Mutating an antibody against a stress-response A/B barrel protein

A proline, flanked by valine and glycine in a surface loop, marks the middle of the site considered here. On one side of the loop lies a helix rich in charged residues, and on the other a strand that presents a leucine and a glutamate. The target is a stress-response A/B barrel domain-containing protein from Microbacterium, possibly just one domain of it, and the binder is an antibody Fv. All structures and effects described here come from computation, and none has been measured by experiment.

Target sequence: MAIRHIVLFQLAASDPETRAAHAAEAKERLEALVGVVPGLLELTVSRNAAYEGENHDIVLDALFPDLAALEAYQVHPAHVEAARFVGSVRSGRAAIDLEV

Starting design: VH: EVQLQQSGPELVKPGASVKVSCKASGYTFTDYLMYWVKQSHGKSLEWIGYIDPEYDYTSYNQKFKGKATLTVDKSSSTAFMHLNSLTSEDSAVYYCARADFALLSAMDYWGQGTSVTVSS VL: DIVLTQSPASLAVSLGQRATISCKASQSFEVSGLILLNWYQQKPGQPPKLLIYAASKLASAIPARFSGSGSGTDFTLNIHPVQEEDAATYYCQQLYKGKTTFGGGTKLEIK

Co-folded model of the target and the binder:
Amino acid sequence: MAIRHIVLFQLAASDPETRAAHAAEAKERLEALVGVVPGLLELTVSRNAAYEGENHDIVLDALFPDLAALEAYQVHPAHVEAARFVGSVRSGRAAIDLEV
Amino acid sequence: EVQLQQSGPELVKPGASVKVSCKASGYTFTDYLMYWVKQSHGKSLEWIGYIDPEYDYTSYNQKFKGKATLTVDKSSSTAFMHLNSLTSEDSAVYYCARADFALLSAMDYWGQGTSVTVSS
Amino acid sequence: DIVLTQSPASLAVSLGQRATISCKASQSFEVSGLILLNWYQQKPGQPPKLLIYAASKLASAIPARFSGSGSGTDFTLNIHPVQEEDAATYYCQQLYKGKTTFGGGTKLEIK
């Protein structure tokens, strides 16, 4: 079954300009994986539009054909590099994986 | 030896449809993306779309949505491109090309090209 | 879409000299030090042939006289020394977020 992988991130920077720059960098690094990582069908990163301070700051929304492809993506070197950056700028993470 | 053998030239009338085939050999068909690329006479190359044969997943250049349909037959290691509602602007050479994830999806092998001519 | 502009449209180079072909992008597509900019050679009546991938990496069986470089939005293919069999049209291509575009091509002639 196809899997939709949704991850919410809270960004650590208190300065809004720095937080926006980190969000933009995370978007660039993660979305660049499309067409490079086998089994990664779709991936978008979007900014929170409302309730800043209450809501998470960004969302990753990715599509995989099955759980095995999601698991391979998690350990793929290109993803590991993108995840290292995100880990360096985030203060919170929540995830859900949906059958679709 | 990796080979992509495309079907022969097509001469068709406006409004017709054409289906171009691309038979792969010498590698595991489902391990690579298959791209389709248009080259109009005297012009540059234009990406049409790609298909992932492992997952039967297609991605299209927006310009070609509704014009081109990409499919595969895994059992014969053959990719297909269907072009509908042909006009003179569709006259071109069409290539299939495999993309190698190890080369960061560079197109390392290309078919010989299929000439499609749409005449008045 | 990222527009790739190649220059010159054509050039003539003497045997043994250096040919330099430019490809300029309408915006940067570099991510984490990776630049998915490829170069292809196309001779008349033939399909394109991959020369360079990831801006500077030489494809299998391609002679070392071909080299690629560049960063930001400015990329270069160099051929040195130019040989008779290098007469062809050269295309750059970028891949970014699952989408790709090609440059307009540069025709190299041997004078």

Antibody residues carry H: for the heavy chain or L: for the light chain and are numbered sequentially along each chain. Residues without a prefix belong to the target. At the outset, CDR-H2 lies against Gly39, Leu41, Glu42 and Pro65, while CDR-H3 meets the loop at Gly35, Val36 and Pro38. The light chain faces the helix at Glu28, Arg29, Glu31 and Ala32 and reaches the backbone of Val34. Each variant is made from the running best and compared with it, beginning with the starting design.

1. H:Asp52, in CDR-H2, has no lasting contact with the target. What follows from mutating H:Asp52 to Tyr? The mutation is predicted to strengthen binding, and the variant becomes the running best. The tyrosine lies against Gly39 and Leu41 and forms a hydrogen bond with the backbone of Gly39. Its length probably lets it cross a gap that aspartate cannot, and since glycine has no side chain, the backbone there is easy to approach.

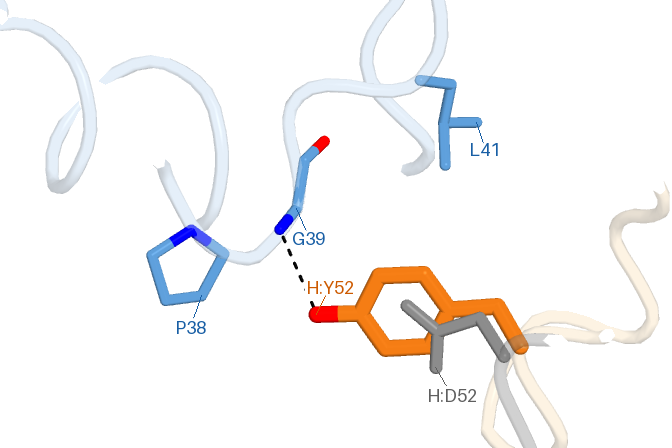
H:Asp52 to Tyr near Pro38, Gly39 and Leu41, with the old side chain in gray, the new one in orange and target residues in blue. Dashes in these pictures mark polar contacts in a single prediction; the text follows the consensus of the predictions, so the two can differ.

2. H:Tyr57, also in CDR-H2, rests against Leu41 and Glu42 and hydrogen-bonds to the glutamate. How does H:Tyr57 to Arg fare? It is predicted to destabilize the complex severely, and tyrosine stays. The variant cannot be placed reliably on the target, so its contacts are unknown. Arginine could in principle pair with Glu42, but a flexible, charged chain is probably a poor substitute for a flat ring against Leu41.

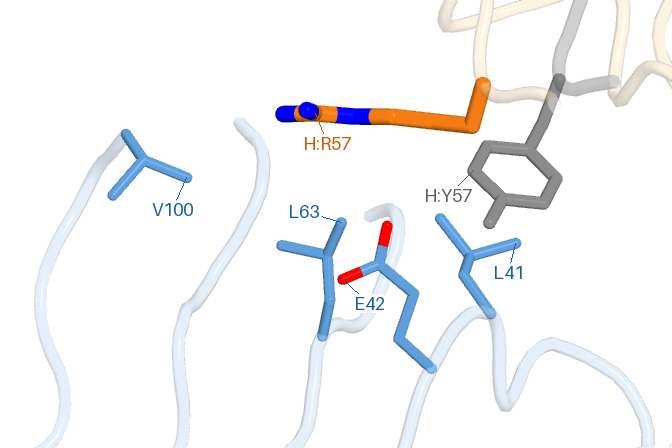
H:Tyr57 to Arg, with Leu41, Glu42 and Leu63.

3. In CDR-L1, L:Ser32 makes a hydrogen bond to Arg29 on the helix. What is the effect of L:Ser32 to Tyr? The complex is predicted to be stabilized, so this variant takes over as the running best. The hydrogen bond gives way to contact between the tyrosine and both Glu25 and Arg29. These charged residues have hydrocarbon stems on which a ring can lie, and the added surface may be worth more here than an exposed hydrogen bond.

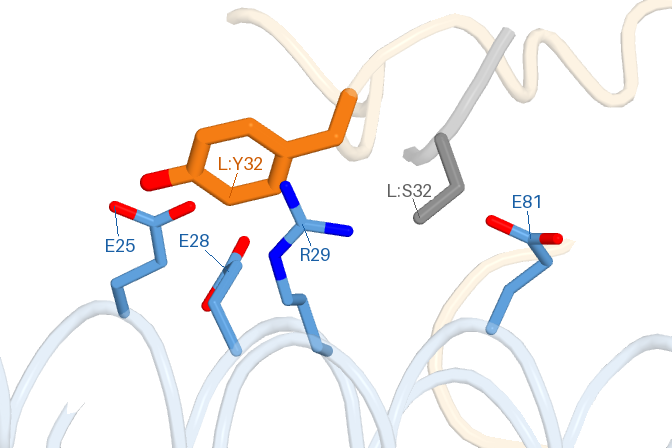
L:Ser32 to Tyr, with Glu25, Glu28 and Arg29.

4. H:Ala102 sits in CDR-H3 without steadily touching the target. Does H:Ala102 to Gln make a difference? Predicted binding is essentially unchanged, and the running best keeps alanine. Glutamine finds no partner on the target either. There seems to be room for the longer side chain but nothing for it to gain.

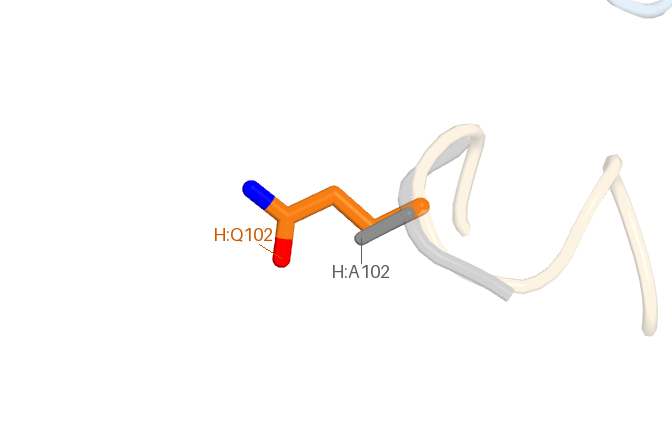
H:Ala102 to Gln, with no target residue near enough to be drawn.

5. H:Leu33, in CDR-H1, likewise makes no persistent contact with the target. What happens on changing H:Leu33 to Asn? This is predicted to weaken binding greatly, and leucine is retained. Asparagine does not engage the target, but H:Tyr52 loses its hydrogen bond to the Gly39 backbone. The leucine may support the neighboring loops from within the antibody, a job for which a small polar side chain is poorly suited.

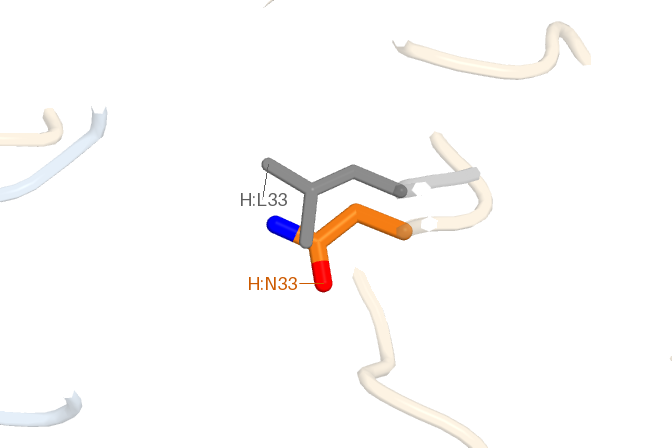
H:Leu33 to Asn, with no target residue within drawing range.

6. L:Lys57 belongs to CDR-L2 and has no regular partner on the target. What does L:Lys57 to Asn do? The predicted stability of the complex stays about the same, and the mutation is not carried forward. Asparagine also remains clear of the target, which suggests that a charge at this position matters little to the interface.

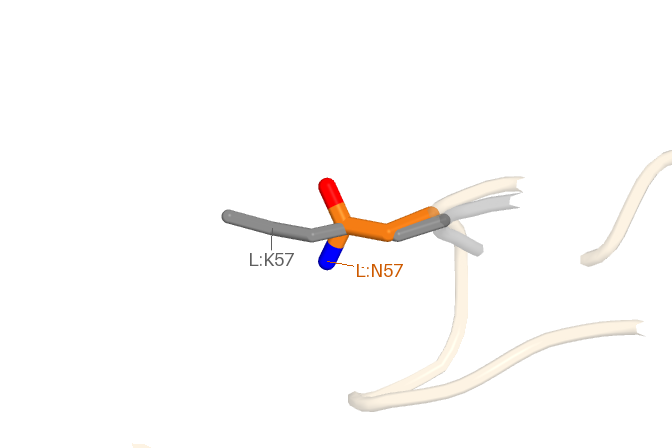
L:Lys57 to Asn, with no target residue close enough to show.

7. H:Tyr52 covers Gly39 and Leu41 and hydrogen-bonds to the Gly39 backbone. What becomes of the complex with H:Tyr52 to Asn? It is predicted to be strongly destabilized, so the running best stands. Asparagine makes no steady contact, and H:Phe101 in CDR-H3 loses touch with Val36 and Val37. Like the original aspartate, asparagine appears too short to reach the target, and losing the ring may loosen the fit along the rest of the loop.

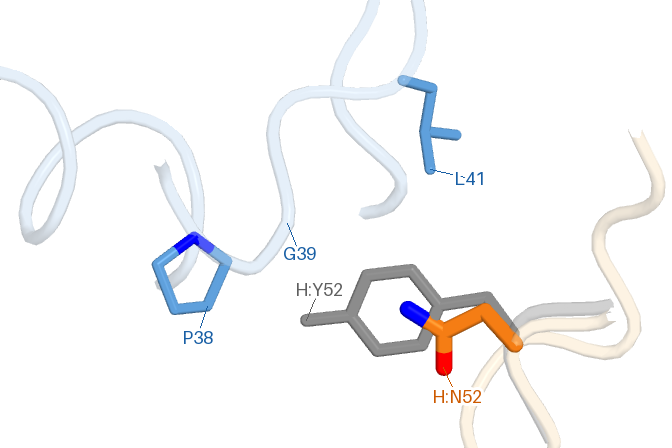
H:Tyr52 to Asn, with Pro38, Gly39 and Leu41.

8. H:Tyr57 offers a ring to Leu41 and a hydrogen bond to Glu42. What is the result of H:Tyr57 to Ser? Binding is predicted to weaken sharply, and the variant is set aside. No trustworthy arrangement of the complex emerges. Serine has a hydroxyl too, but holds it close to the backbone, where it is unlikely to reach Glu42, and it has almost no surface with which to cover Leu41.

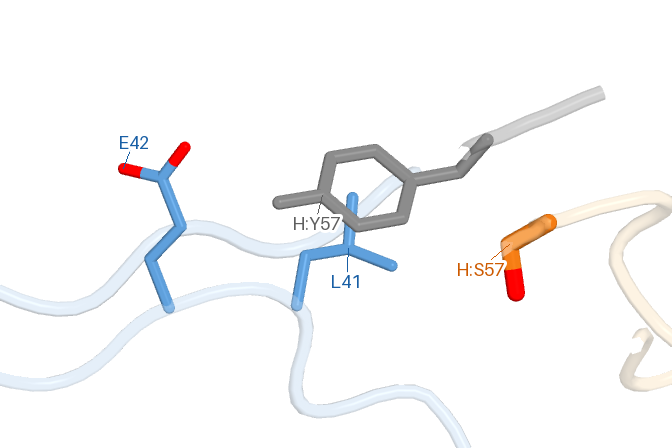
H:Tyr57 to Ser, with Leu41 and Glu42.

9. H:Tyr57 contacts Leu41 and hydrogen-bonds to Glu42, L:Tyr32 lies on Glu25 and Arg29, and L:Tyr96 in CDR-L3 hydrogen-bonds to Glu28. What comes of combining H:Tyr57 to Phe, L:Tyr32 to Ala and L:Tyr96 to Asp? Together they are predicted to destabilize the complex greatly, and none is adopted. Phenylalanine still meets Leu41 and Glu42 but lacks the hydroxyl for the hydrogen bond. Alanine only grazes Arg29, and aspartate brings a negative charge close to Glu28. The lost hydrogen bonds and the repulsion are plausible causes, though this variant cannot divide the blame among its mutations.

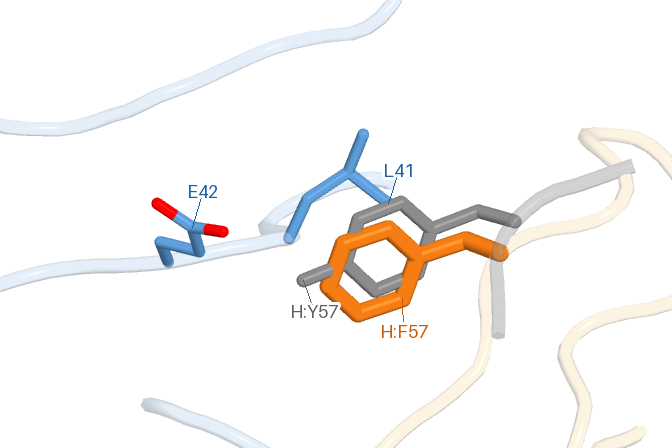
H:Tyr57 to Phe, with Leu41 and Glu42.

10. H:Tyr55, in CDR-H2, leans on Pro65 in another loop of the target. How does the design respond to H:Tyr55 to Ile? The mutation is predicted to weaken binding by a wide margin, and tyrosine is kept. The position of the variant on the target is too uncertain to assign contacts. Aromatic rings often stack well on proline, and a shorter, branched side chain probably cannot reproduce that fit, even though it is hydrophobic.

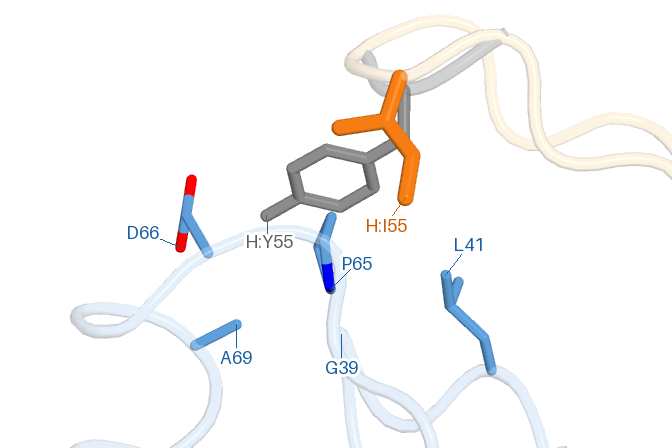
H:Tyr55 to Ile, with the variant laid onto the earlier design's pose near Gly39, Pro65 and Asp66.

11. The side chain of H:Tyr57 lies across Leu41 and Glu42, with a hydrogen bond to the latter. Where does H:Tyr57 to Trp lead? It is predicted to destabilize the complex, though less severely than arginine or serine, and the running best is unchanged. Tryptophan keeps contact with Leu41 and Glu42 and extends to Leu63, but the hydrogen bond is gone. A ring seems to supply part of what this position needs, while extra surface apparently does not make up for a well-placed hydroxyl.

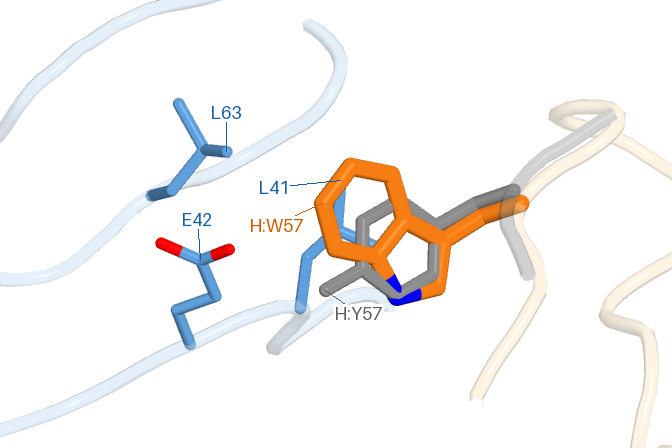
H:Tyr57 to Trp, with Leu41, Glu42 and Leu63.

12. L:Val31, in CDR-L1, sits against Glu28 and Ala32 of the helix. What is the consequence of L:Val31 to Asn? Weaker binding is predicted, so valine remains. Asparagine touches Ala32 but no longer Glu28, while H:Phe101 picks up a contact with Gly35. The methyl group of Ala32 and the stem of Glu28 probably form a small nonpolar patch, which would suit valine better than an amide that gains no hydrogen bond to the target.

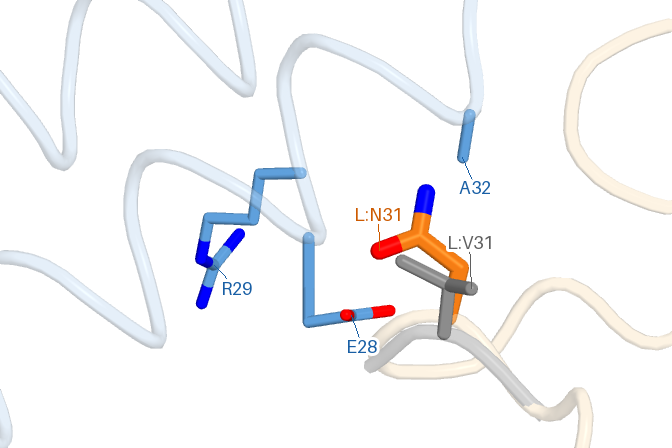
L:Val31 to Asn, with Glu28, Arg29 and Ala32.

13. H:Leu104, in CDR-H3, just brushes Val36. How does H:Leu104 to Val turn out? The complex is predicted to be greatly destabilized, and the variant is dropped. Valine actually makes fuller contact with Val36, and H:Phe101 adds Gly35, so the contacts do not explain the result. One possibility is that a side chain branched next to the backbone disturbs the shape of CDR-H3.

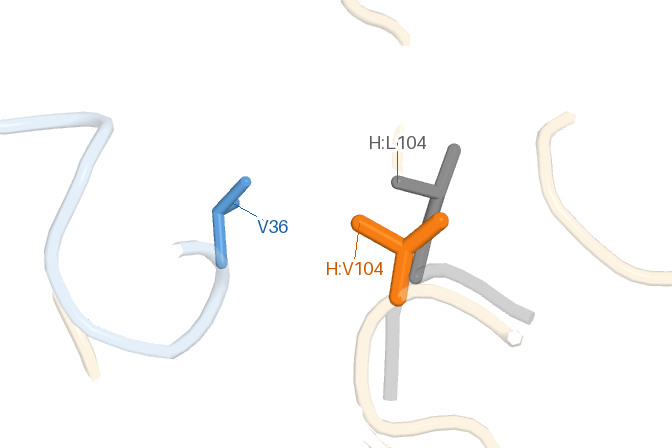
H:Leu104 to Val, with Val36.

14. L:Lys97, in CDR-L3, runs alongside Glu28 and Glu31 and forms salt bridges with them. What does L:Lys97 to His bring? It is predicted to weaken binding drastically, and lysine stays. Histidine touches Glu28, Glu31 and Ala32, but the salt bridges disappear, as does the hydrogen bond between the backbones of L:Gly98 and Val34. Elsewhere, H:Phe101 gains contact with Gly35 and L:Tyr32 a hydrogen bond to Glu25. Histidine is shorter than lysine and mostly neutral at physiological pH, so it probably cannot satisfy this acidic patch.

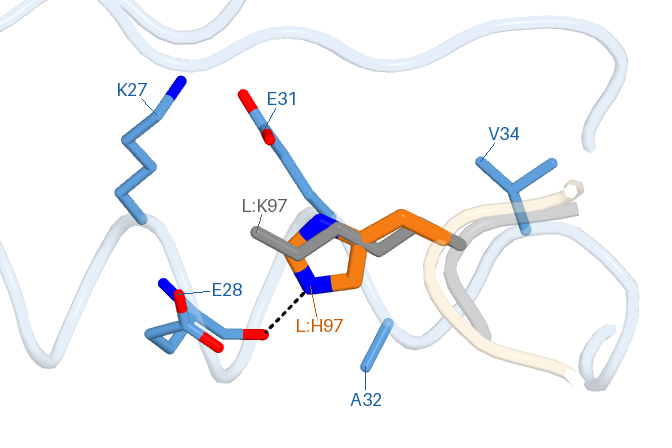
L:Lys97 to His, with Glu28, Glu31, Ala32 and Val34.

15. H:Tyr52 engages Gly39 and Leu41, H:Tyr57 engages Leu41 and Glu42, and L:Val31 touches Glu28 and Ala32. What is the joint effect of H:Tyr52 to Phe, H:Tyr57 to Asp and L:Val31 to Ile? The set is predicted to destabilize the complex severely, leaving the running best as it is. No dependable binding arrangement is found. Both tyrosines lose their hydroxyls, and aspartate would put a negative charge near Glu42, either of which could contribute. The milder changes to phenylalanine and isoleucine cannot be judged separately.

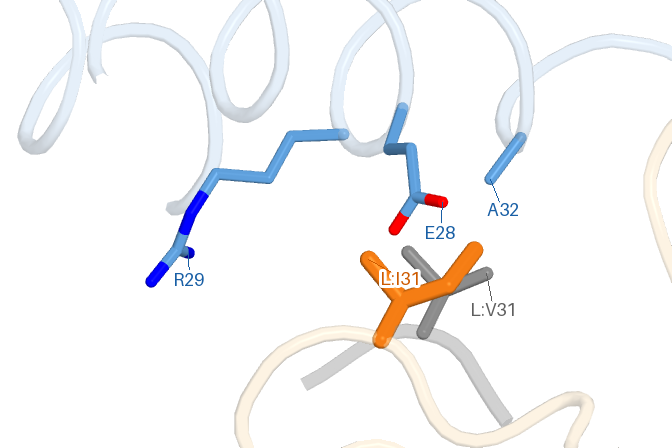
L:Val31 to Ile, with Glu28, Arg29 and Ala32.

16. H:Pro53 and H:Thr58 lie in CDR-H2 with no sustained target contact, while L:Tyr32 rests on Glu25 and Arg29. What happens with H:Pro53 to Val, H:Thr58 to Pro and L:Tyr32 to Ala together? The combination is predicted to stabilize the complex, and all three mutations enter the running best. Neither new heavy-chain residue engages the target, and the alanine only skims Arg29. However, H:Tyr52 moves its contact and its backbone hydrogen bond from Gly39 to Leu40, H:Tyr57 reaches Leu63, and L:Val31 loses Glu28. Proline restricts the backbone, so removing one and adding another may reshape CDR-H2 and reseat its tyrosines. No single mutation can be credited, but the ring at L:32 is evidently dispensable in this setting.

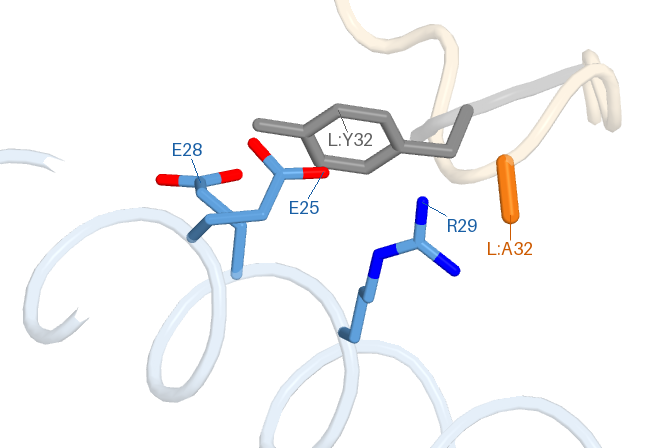
L:Tyr32 to Ala, with Glu25, Glu28 and Arg29.

17. H:Phe101, in CDR-H3, covers Val36, Val37 and Pro38. What follows from H:Phe101 to Tyr? Binding is predicted to strengthen, making this variant the running best. Tyrosine holds the same contacts, and H:Tyr55 gains one with Gly39. The ring remains a good match for the nonpolar loop, but the added hydroxyl shows no hydrogen bond to the target. The contacts therefore explain little of the gain, which may reflect a small adjustment in fit.

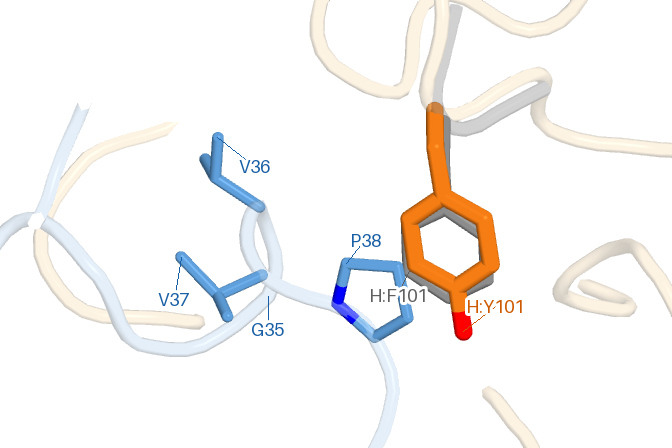
H:Phe101 to Tyr, with Val36, Val37 and Pro38.

18. L:Lys97 is still salt-bridged to Glu28 and Glu31. What is the outcome of L:Lys97 to Asp? This mutation is predicted to destabilize the complex greatly and is not kept. Aspartate places its negative charge near Glu31, and L:Tyr96 loses its hydrogen bond to Glu28. In the heavy chain, H:Tyr52 trades its contact with Leu40 for a hydrogen bond to the Gly35 backbone, H:Tyr101 loses Val37, and H:Tyr57 lies more closely against Glu42. Taken with the histidine result, this suggests that the positive charge is what matters, with repulsion now likely adding to its loss.

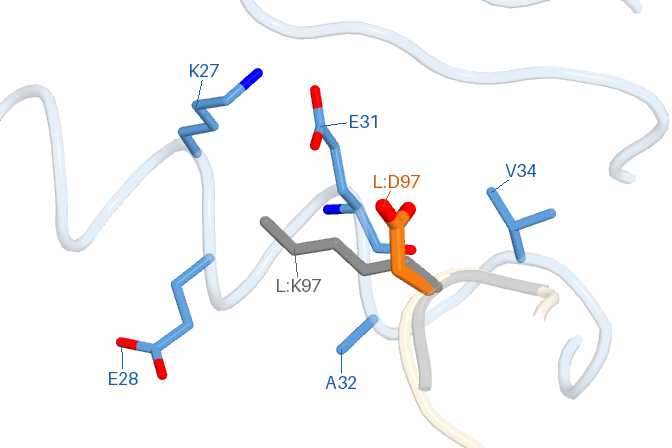
L:Lys97 to Asp, with Glu28, Glu31 and Ala32.

The best design overall is variant 17. Relative to the start, it carries H:Asp52 to Tyr, H:Pro53 to Val, H:Thr58 to Pro, H:Phe101 to Tyr and L:Ser32 to Ala, the last by way of tyrosine. It is predicted to bind far more strongly than the starting design, and its interface is modelled with confidence.

Final design: VH: EVQLQQSGPELVKPGASVKVSCKASGYTFTDYLMYWVKQSHGKSLEWIGYIYVEYDYPSYNQKFKGKATLTVDKSSSTAFMHLNSLTSEDSAVYYCARADYALLSAMDYWGQGTSVTVSS VL: DIVLTQSPASLAVSLGQRATISCKASQSFEVAGLILLNWYQQKPGQPPKLLIYAASKLASAIPARFSGSGSGTDFTLNIHPVQEEDAATYYCQQLYKGKTTFGGGTKLEIK

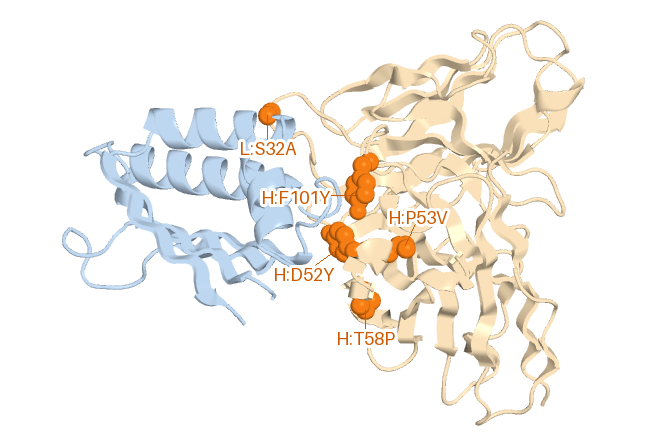
The whole final complex, with the target in pale blue, the binder in pale orange and the side chains that differ from the start as orange spheres.

Along the target's loops and strands, the predictions favor tyrosines from the heavy chain. H:Tyr52 covers Leu40 and Leu41 and hydrogen-bonds to the Leu40 backbone, H:Tyr55 lies on Gly39 and Pro65, and H:Tyr101 covers Val36 through Pro38. H:Tyr57 pairs a ring on Leu41 and Leu63 with a hydrogen bond to Glu42, and no replacement tried there matches it.

On the helix, the predictions favor a long, positive side chain at L:97 for Glu28 and Glu31, and a small nonpolar one at L:31 against Ala32. The best design also keeps hydrogen bonds from L:Tyr96 to Glu28, from H:Ser105 to the Gly35 backbone and from the L:Gly98 backbone to that of Val34, although none is tested alone. H:102 and L:57 tolerate the changes tried, and L:32 need not be large.

The predictions argue against replacing the CDR-H2 tyrosines with short or nonaromatic residues, removing the charge at L:97, or placing acidic side chains near the target's glutamates. They also favor keeping H:Leu33 and H:Leu104, which make little or no contact with the target yet may hold the binding loops in shape.